# Nanobody variants against a bacterial WbqC family protein

The target is a bacterial WbqC family protein: MKIAIMQPYLFPYIGYFQLINAVDTFVIYDDVQFVNRGWINRNHILVNNEKSMFTFSLKKDSSRLKINERFFSMHFKSDRDAFLKKLSSNYKKSQNFVDVYNLIEEILDAMDHAEDISKLIVRSLQRICDYLKIHTPFVVASELKINPEARGENRIIEINKHLNSTQYINPIGGIELYSSEHFLNHNINLQFLKPRLTKYRQLKDEFTPWLSIIDILMFNSKEEISEMLTEFDLVHGSMIHSI

The starting nanobody, numbered sequentially along its chain, is: EVQLVESGGGLVQPGGSLRLSCAASGFTFSDYTMSWVRQAPGKGLEWIGRISSKGRTLYNPSLKSLVTISRDNSKNTLYLQMNSLRAEDTATYYCARIDGPFWFRYETSPDDIDYWGQGTTVTVSS

Predicted starting complex, target first:
């Protein structure tokens, strides 16, 4: 059994969906501390054909709270309305605008800011997966009753053990953080997913990479995206010296 | 309050060497991946490399032979050793804290950095 474990990200980069598509079970890491400058509640789209950050503000609270203890701000409806206007103003000439705008509007309209951000983001990920015909089941880490004292690499290993997983796939950005030998001592093969940079036509001739899934949805057919979902390399941790 | 303070910049002759330091405070330094980034005058940001909490390093391939990143977790200090310096290495050098491992690019992007230092300037001139 192959698994990946990721914090819930709102409208993430395509690599997130490549990871979901590549595993048998996808684990939502909802019970770790929220970090303000992460990708949970923010990402990039094009504004005037330039990369621009969007953010859905959270209710002010303790910095020590877990992701599943955090909420969108009381201004969520205003943030939603401003974001949808931003999409309309900047993407209305894209070939898939109507379908994608309606999808994003549906997702955001269904969000009840009285629920924690993890539940809301998980539903958004599932809705986008349905759109892309990704059928991978989701599991929520907080529901697994894992040892609360396990942290970092050891917590990842404990989740794999609990699920009887022998193959763990992490994003490439963690390649220096985890030991393939340590995972193998626990009968887990460690691999890293490295997305290939696939260019596609946007509104401007010059390609801007590393944007939210929204940009890819706007400019590519479902069939084209289905091919993009497999455009990555799996890298073993033992190859860190050759990178 | 998170703080990153770089030091050790200055004027150096071509072919020379320099060691930059970054003093970290306000967080558990040993838990974080750290990175060095530079910006030459009038140029964009260039990633130099990063070092994990356990001391494993990744480098920009174009700079790998020039630089060495190290850390001393007991002193909350990040280091950048630079050798065989050339005029094109003139830049402001920034210490950076990364929030990982949940991102999908090999190189450190400015978007992966949650805290920056103020920078230290290195000038390579004869």
């Amino acid at each position: 059994m192959k698994i990946a474990i990721m914090q819930p990200y709102l409208f993430p980069y395509i690599g997130y969906f490549q990871l979901i598509n590549a595993v048998d079970t996808f684990v939502i890491y909802d019970d770790v501390q929220f970090v303000n400058r992460g990708w949970i509640n923010r990402n990039h789209i094009l504004v005037n054909n330039e990369k621009s950050m969007f953010t859905f503000s959270l209710k002010k609270d303790s910095s020590r709270l877990k992701i599943n203890e955090r909420f969108f701000s009381m201004h969520f409806k205003s943030d939603r309305d401003a974001f949808l206007k931003k999409l309309s103003s900047n993407y209305k000439k894209s070939q898939n605008f109507v379908d994608v705008y309606n999808l994003i509007e549906e997702i955001l309209d269904a969000m009840d800011h009285a629920e924690d951000i993890s539940k809301l983001i998980v539903r958004s990920l599932q809705r986008i997966c349905d759109y892309l015909k990704i059928h991978t089941p989701f599991v929520v880490a907080s529901e697994l009753k894992i040892n609360p004292e396990a942290r970092g690499e050891n917590r990842i290993i404990e989740i794999n053990k609990h699920l009887n997983s022998t193959q763990y796939i992490n994003p490439i950005g963690g390649i220096e953080l985890y030991s393939s030998e340590h995972f193998l001592n626990h009968n887990i093969n460690l691999q890293f997913l490295k997305p290939r940079l696939t260019k596609y036509r946007q509104l401007k001739d010059e390609f801007t990479p590393w944007l939210s899934i929204i940009d890819i949805l706007m400019f590519n057919s479902k069939e084209e995206i289905s091919e993009m979902l497999t455009e990555f390399d799996l890298v073993h941790g033992s190859m860190i010296h050759s990178i | 309050e998170v703080q990153l303070v770089e030091s050790g910049g200055g004027l150096v002759q071509p072919g020379g060497s320099l060691r930059l330091s970054c003093a970290a405070s306000g967080f558990t330094f040993s838990d974080y991946t750290m990175s060095w980034v530079r910006q030459a005058p009038g140029k964009g940001l260039e990633w130099i490399g990063r070092i994990s909490s356990k001391g494993r390093t990744l480098y920009n391939p174009s700079l790998k032979s020039l630089v060495t990143i190290s850390r001393d977790n007991s002193k909350n200090t990040l280091y950048l050793q630079m050798n065989s310096l050339r005029a094109e290495d003139t830049a402001t050098y920034y210490c950076a804290r990364i929030d990982g491992p949940f991102w999908f690019r090999y190189e450190t992007s400015p978007d992966d950095i949650d805290y920056w230092g103020q920078g230290t300037t290195v000038t390579v001139s004869s």

Every structure and outcome here is a computed prediction, with no experimental confirmation.

## Step 1: Phe104

The first change is tyrosine in place of Phe104 in the binder's CDR3. The phenylalanine sits among target Met6, Tyr13, Gly15, Tyr16, Leu19, Pro171, Leu193 and Pro195. For this variant, the predicted strength of binding shrinks. No reliable pose emerges, but such a greasy pocket probably has little use for a hydroxyl. The starting design remains our baseline, the best so far.

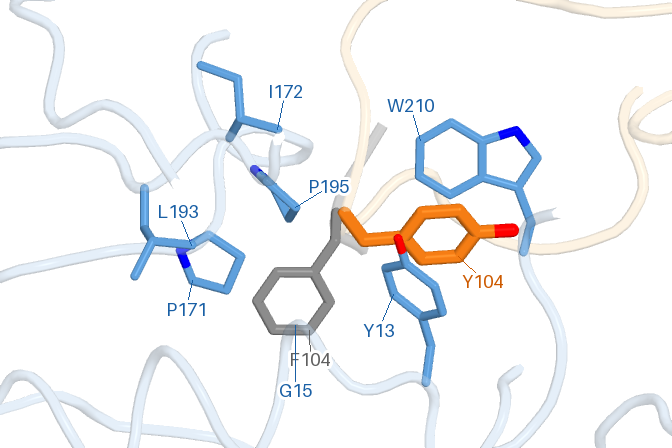
Tyrosine in place of Phe104, with the old side chain gray, the new one orange, and target residues, including Tyr13, Pro171 and Pro195, blue. The close-ups each come from a single predicted structure, whose polar contacts are dashed; only those that persist from model to model count as bonds in the text.

## Step 2: Arg105

Next comes tryptophan in place of Arg105, a CDR3 residue lying against target Trp210. Predicted binding is severely impaired, and the baseline stays. The variant cannot be placed with confidence, though I suspect it loses a favorable pairing of cation and aromatic ring.

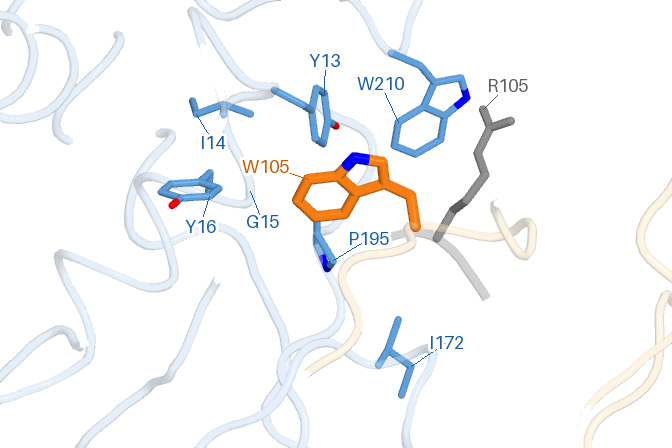
Tryptophan in place of Arg105, with target Tyr13, Ile172 and Trp210.

## Step 3: Lys54

Consider valine in place of Lys54, a CDR2 residue with no consistent target contact. Relative to the baseline, the computed affinity is lowered, so lysine stays. The pose is uncertain, and the contacts do not explain the loss.

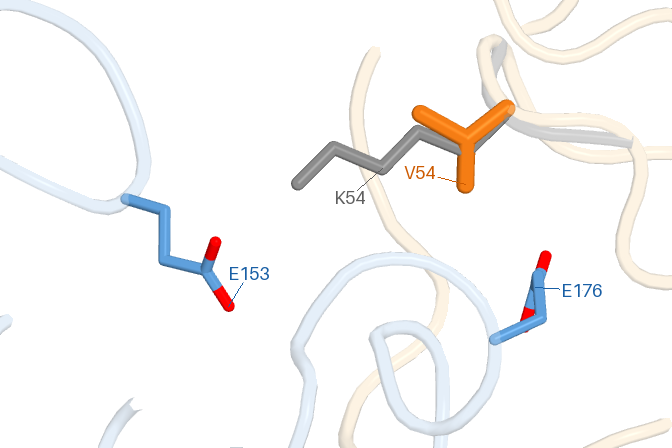
Valine in place of Lys54, laid onto the earlier design's pose, with target Glu153 and Glu176.

## Step 4: Asp111

Here we put tyrosine in place of Asp111, which reaches from CDR3 to touch target Trp39 and form a salt bridge with target Lys51. The variant is predicted to perform about on par with the baseline and is not kept.

The binder shifts, and its tyrosine makes a backbone hydrogen bond to target Lys51 while resting on target Thr208, Pro209 and Trp210. Binder Tyr106 picks up target Ile175, while binder Arg56 and Leu58 leave target Glu176 and Ile175, respectively. Gains and losses plausibly cancel.

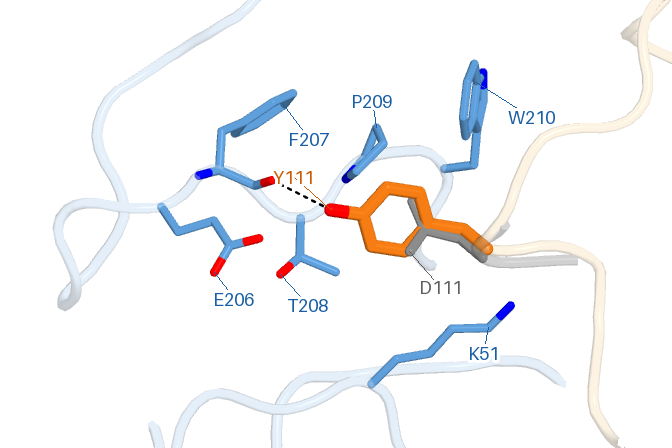
Tyrosine in place of Asp111, with the old binder laid onto the new pose beside target Lys51, Thr208, Pro209 and Trp210.

## Step 5: Gly100

Gly100 in CDR3 has no steady partner on the target. With serine in place of Gly100, the binder is predicted to outbind the baseline, and the change is carried forward. The serine hydrogen-bonds to the backbone of target Arg37, and binder Phe102 settles against target Tyr13 and Trp210. An added anchor and a less flexible backbone may both steady the loop.

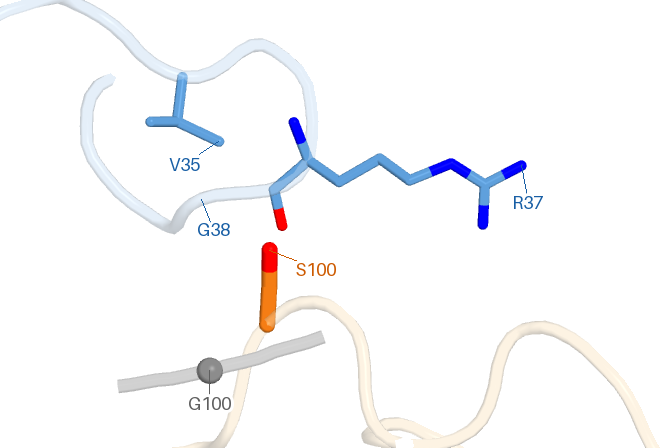
Serine in place of Gly100, with the old binder laid onto the new pose beside target Val35, Arg37 and Gly38.

## Step 6: Phe104

Now we try histidine in place of Phe104, whose ring extends from the binder to target Met6, Tyr13, Gly15, Tyr16, Pro171 and Pro195. The modelled strength of binding shrinks sharply, so phenylalanine stays. There is no trustworthy pose, but a smaller, polar ring presumably suits this pocket poorly.

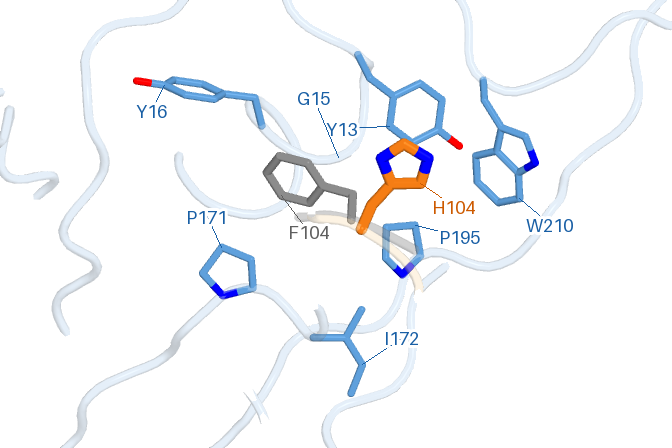
Histidine in place of Phe104, with target Tyr13, Tyr16, Pro171 and Pro195.

## Step 7: Arg50 and Leu58

Two CDR2 changes come together: threonine in place of Arg50 and tryptophan in place of Leu58. The arginine forms a salt bridge with target Glu176, and the leucine leans on target Ile175 and Glu176. Computed binding is greatly impaired, and neither is kept.

In a shifted pose, binder Thr50 has no lasting contact and Trp58 meets only target Glu176. Binder Tyr106 moves from target Ile172 to Ile175. The lost charge pair, the added bulk or both could be responsible.

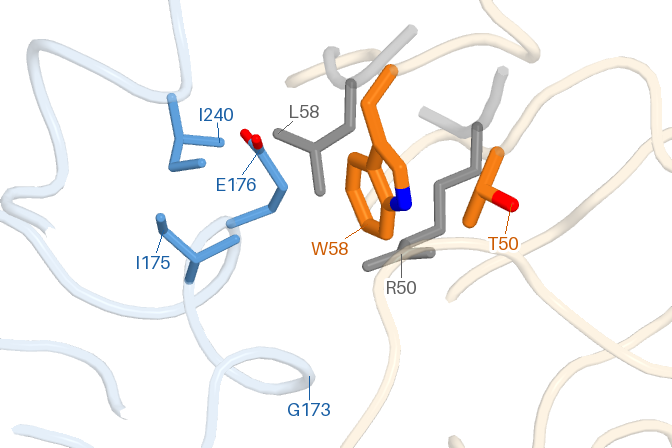
Threonine in place of Arg50 and tryptophan in place of Leu58, with target Gly173, Ile175, Glu176 and Ile240.

## Step 8: Phe102

Consider asparagine in place of Phe102, a CDR3 ring nestled against target Tyr13, Trp39 and Trp210. The expected affinity is essentially neither raised nor lowered, and the baseline stands.

The asparagine only grazes target Trp39 and Gly173, and binder Pro101 loses its backbone hydrogen bond to that tryptophan. However, binder Lys64, Trp103 and Asp111 gain contacts with target His241, Met6 and Trp39, respectively, which may compensate.

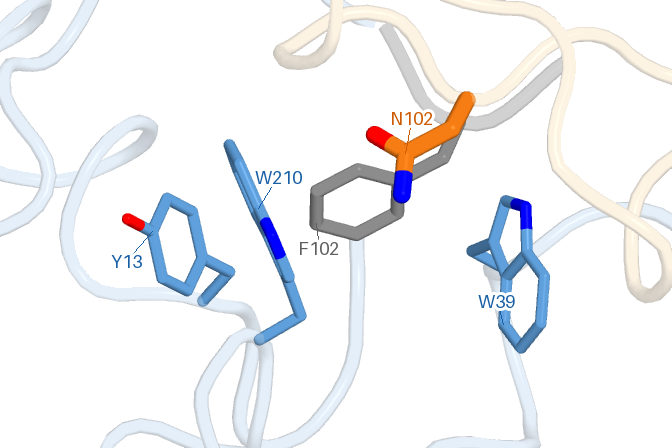
Asparagine in place of Phe102, with target Tyr13, Trp39 and Trp210.

## Step 9: Leu58

This change is valine in place of Leu58, the CDR2 side chain against target Ile175 and Glu176. The variant is predicted to perform better than the baseline and replaces it. Valine touches only target Glu176 in this model, so no new contact explains the gain. Its branched shape may simply suit the local backbone.

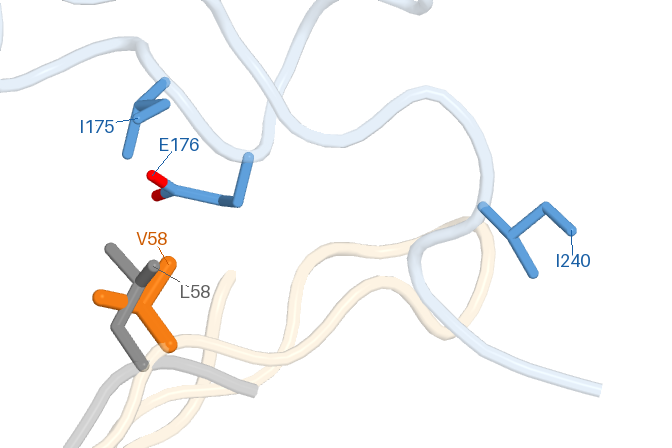
Valine in place of Leu58, with target Ile175, Glu176 and Ile240.

## Step 10: Ser52 and Trp103

The binder now takes asparagine in place of Ser52 and proline in place of Trp103. The serine touches target Glu176. The tryptophan contacts target Tyr9, Pro171, Gly173, Gly174 and Leu177, hydrogen-bonds to Tyr9, and pairs its backbone with those of target Ile172 and Gly173. With both changes, the binder is expected to outbind the baseline, and both are carried forward.

Binder Asn52 adds a hydrogen bond to the backbone of target Glu176. Binder Pro103 keeps target Tyr9, Pro171 and the Gly173 backbone bond, while binder Arg50 loses its own Gly173 bond and its packing on Glu176. The new hydrogen bond or a stiffer CDR3 could be helping, but we cannot separate them.

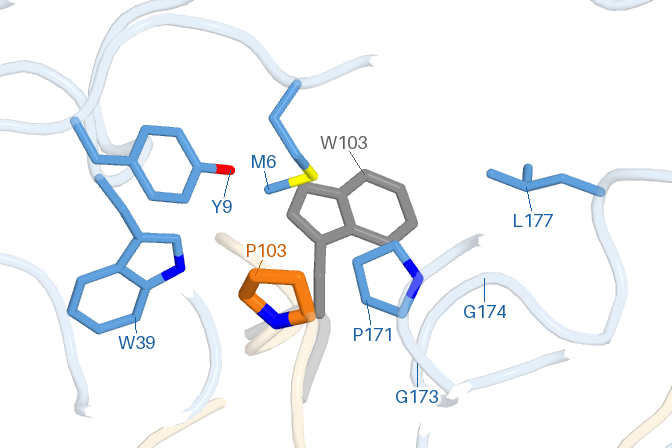
Proline in place of Trp103, with target Tyr9, Pro171, Gly173 and Leu177.

## Step 11: Pro103

Next is asparagine in place of Pro103, the binder residue resting on target Tyr9 and Pro171 and bonded to the Gly173 backbone. The predicted strength of binding falls steeply, and proline stays.

The backbone bond survives, but the packing disappears and the pose moves. Binder Arg56 and Val58 let go of target Glu176 and Ile175, respectively, although binder Phe104 and Tyr106 gain contacts. A flexible, polar residue probably seats the loop less well.

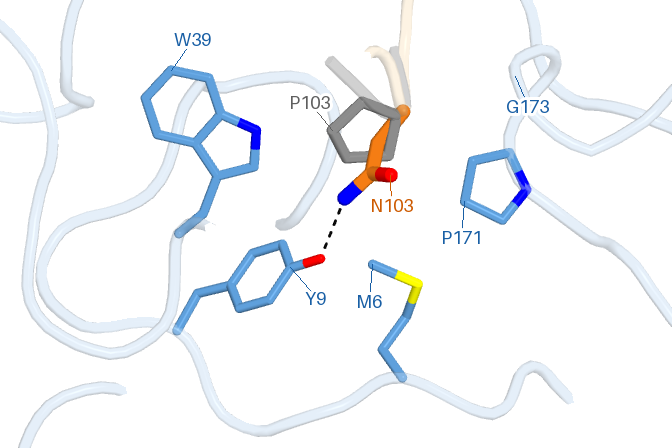
Asparagine in place of Pro103, with target Tyr9, Pro171 and Gly173.

## Step 12: Val58 and Asp99

Here the binder has asparagine in place of Val58 and tryptophan in place of Asp99. The valine contacts target Ile175 and Glu176 in the current baseline, and the aspartate forms a salt bridge with target Arg37. Modelled binding is impaired, so both are dropped.

Binder Asn58 hydrogen-bonds to target Glu176 but loses Ile175. Binder Trp99 lies on target Arg37 and Arg42, with a backbone hydrogen bond to Arg37, which binder Tyr32 now touches too. These additions may not repay the lost salt bridge and nonpolar contact, though neither change is tested alone.

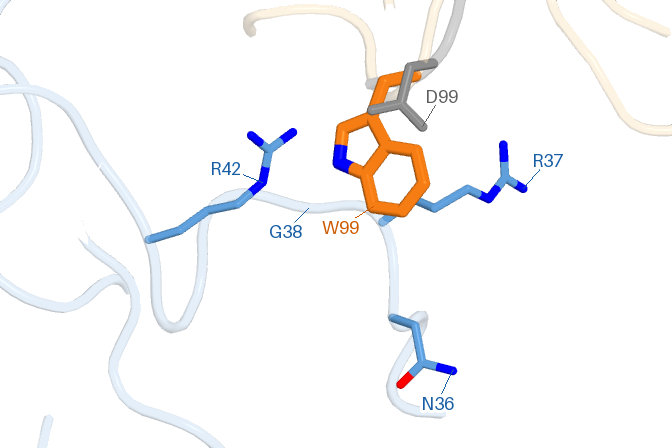
Tryptophan in place of Asp99, with target Arg37 and Arg42.

## Step 13: Phe104

Consider histidine in place of Phe104 again, with the binder's ring in the same pocket as in step 6. Relative to the current baseline, predicted affinity is greatly lowered, and phenylalanine stays. Histidine retains target Tyr13, Gly15, Tyr16 and Pro171 but misses Met6 and Pro195. Together with the tyrosine result, this suggests a pocket sensitive to both size and polarity.

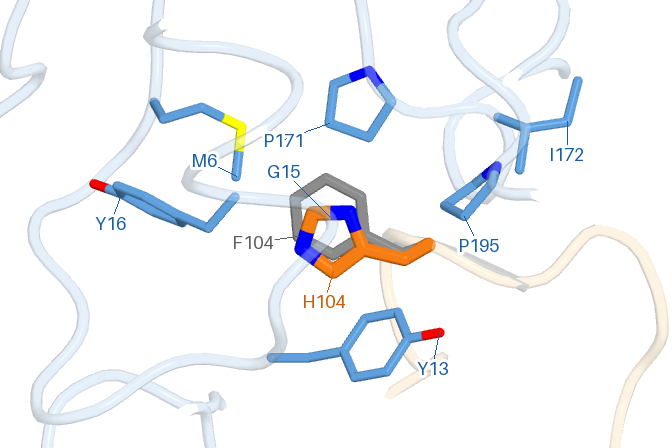
Histidine in place of Phe104, with target Met6, Tyr13, Tyr16, Pro171 and Pro195.

## Step 14: Pro103

Now comes leucine in place of Pro103, the binder's contact with target Tyr9, Pro171 and Gly173. The variant is computed to perform worse than the baseline and is set aside. Leucine preserves those contacts and adds a backbone bond with target Ile172, while binder Tyr106 reaches target Ile243. The contacts do not explain the loss, which may reflect the missing rigidity of proline.

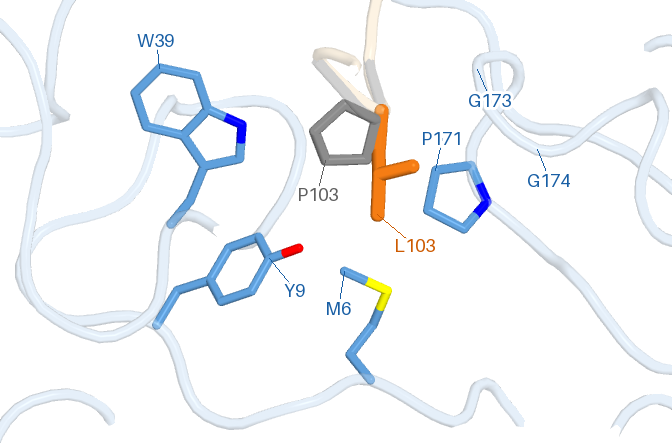
Leucine in place of Pro103, with target Tyr9, Pro171 and Gly173.

## Step 15: Pro101 and Asp111

In CDR3, the backbone of Pro101 hydrogen-bonds to target Trp39, and Asp111 forms a salt bridge with target Lys51. With alanine in place of Pro101 and phenylalanine in place of Asp111, the binder is predicted to underperform the baseline by a wide margin, and neither is kept.

Alanine retains the hydrogen bond, while phenylalanine trades the salt bridge for packing and a backbone bond to target Lys51. Among other rearrangements, binder Asn52 and Val58 lose packing, and binder Tyr32 and Lys64 gain contacts. Since tyrosine was tolerated at position 111, I suspect a loosened loop, but that was another residue on an earlier baseline, so the cause stays open.

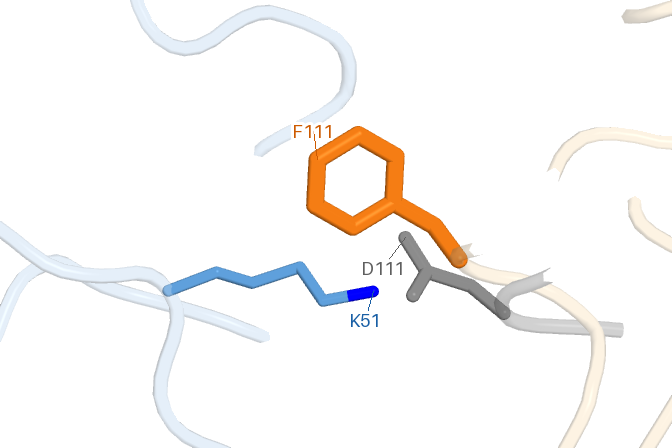
Phenylalanine in place of Asp111, with target Lys51.

## The best design and what the target wants

The best design is the one from step 10: EVQLVESGGGLVQPGGSLRLSCAASGFTFSDYTMSWVRQAPGKGLEWIGRINSKGRTVYNPSLKSLVTISRDNSKNTLYLQMNSLRAEDTATYYCARIDSPFPFRYETSPDDIDYWGQGTTVTVSS

It differs from the start at Asn52, Val58, Ser100 and Pro103, and is predicted to bind far better, through a confidently modelled interface.

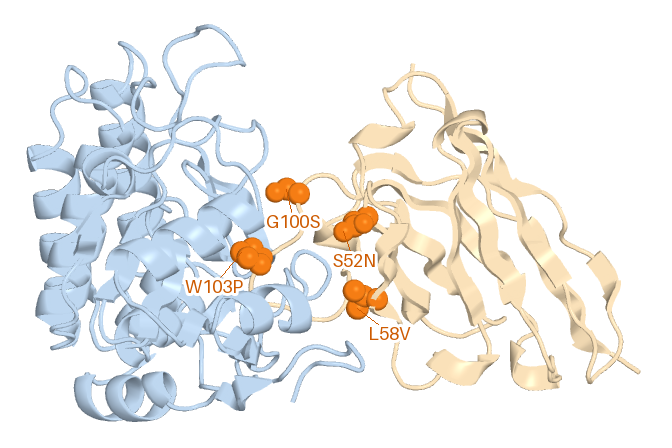
The whole final complex, with the target pale blue, the binder pale orange, and side chains that differ from the start as orange spheres.

The predictions favor a CDR3 that places phenylalanine at 104 in the pocket around target Met6, Tyr13, Tyr16, Pro171 and Pro195. Beside it, they prefer proline to leucine or asparagine at 103, and arginine to tryptophan at 105, against target Trp210. Serine at 100 supplies a hydrogen bond to the backbone of target Arg37, whose side chain pairs with binder Asp99. Binder positions 102 and 111 look more forgiving, each having tolerated one replacement.

In CDR2, the favored design surrounds target Glu176 with charged or hydrogen-bonding partners, binder Arg50, Asn52 and Arg56, next to a compact valine at 58. The predictions argue against polar rings at 104, valine at 54 and, less certainly because the changes came in pairs, giving up binder Arg50, Asp99 or Pro101. None of the variants that introduced a large aromatic side chain improves predicted binding.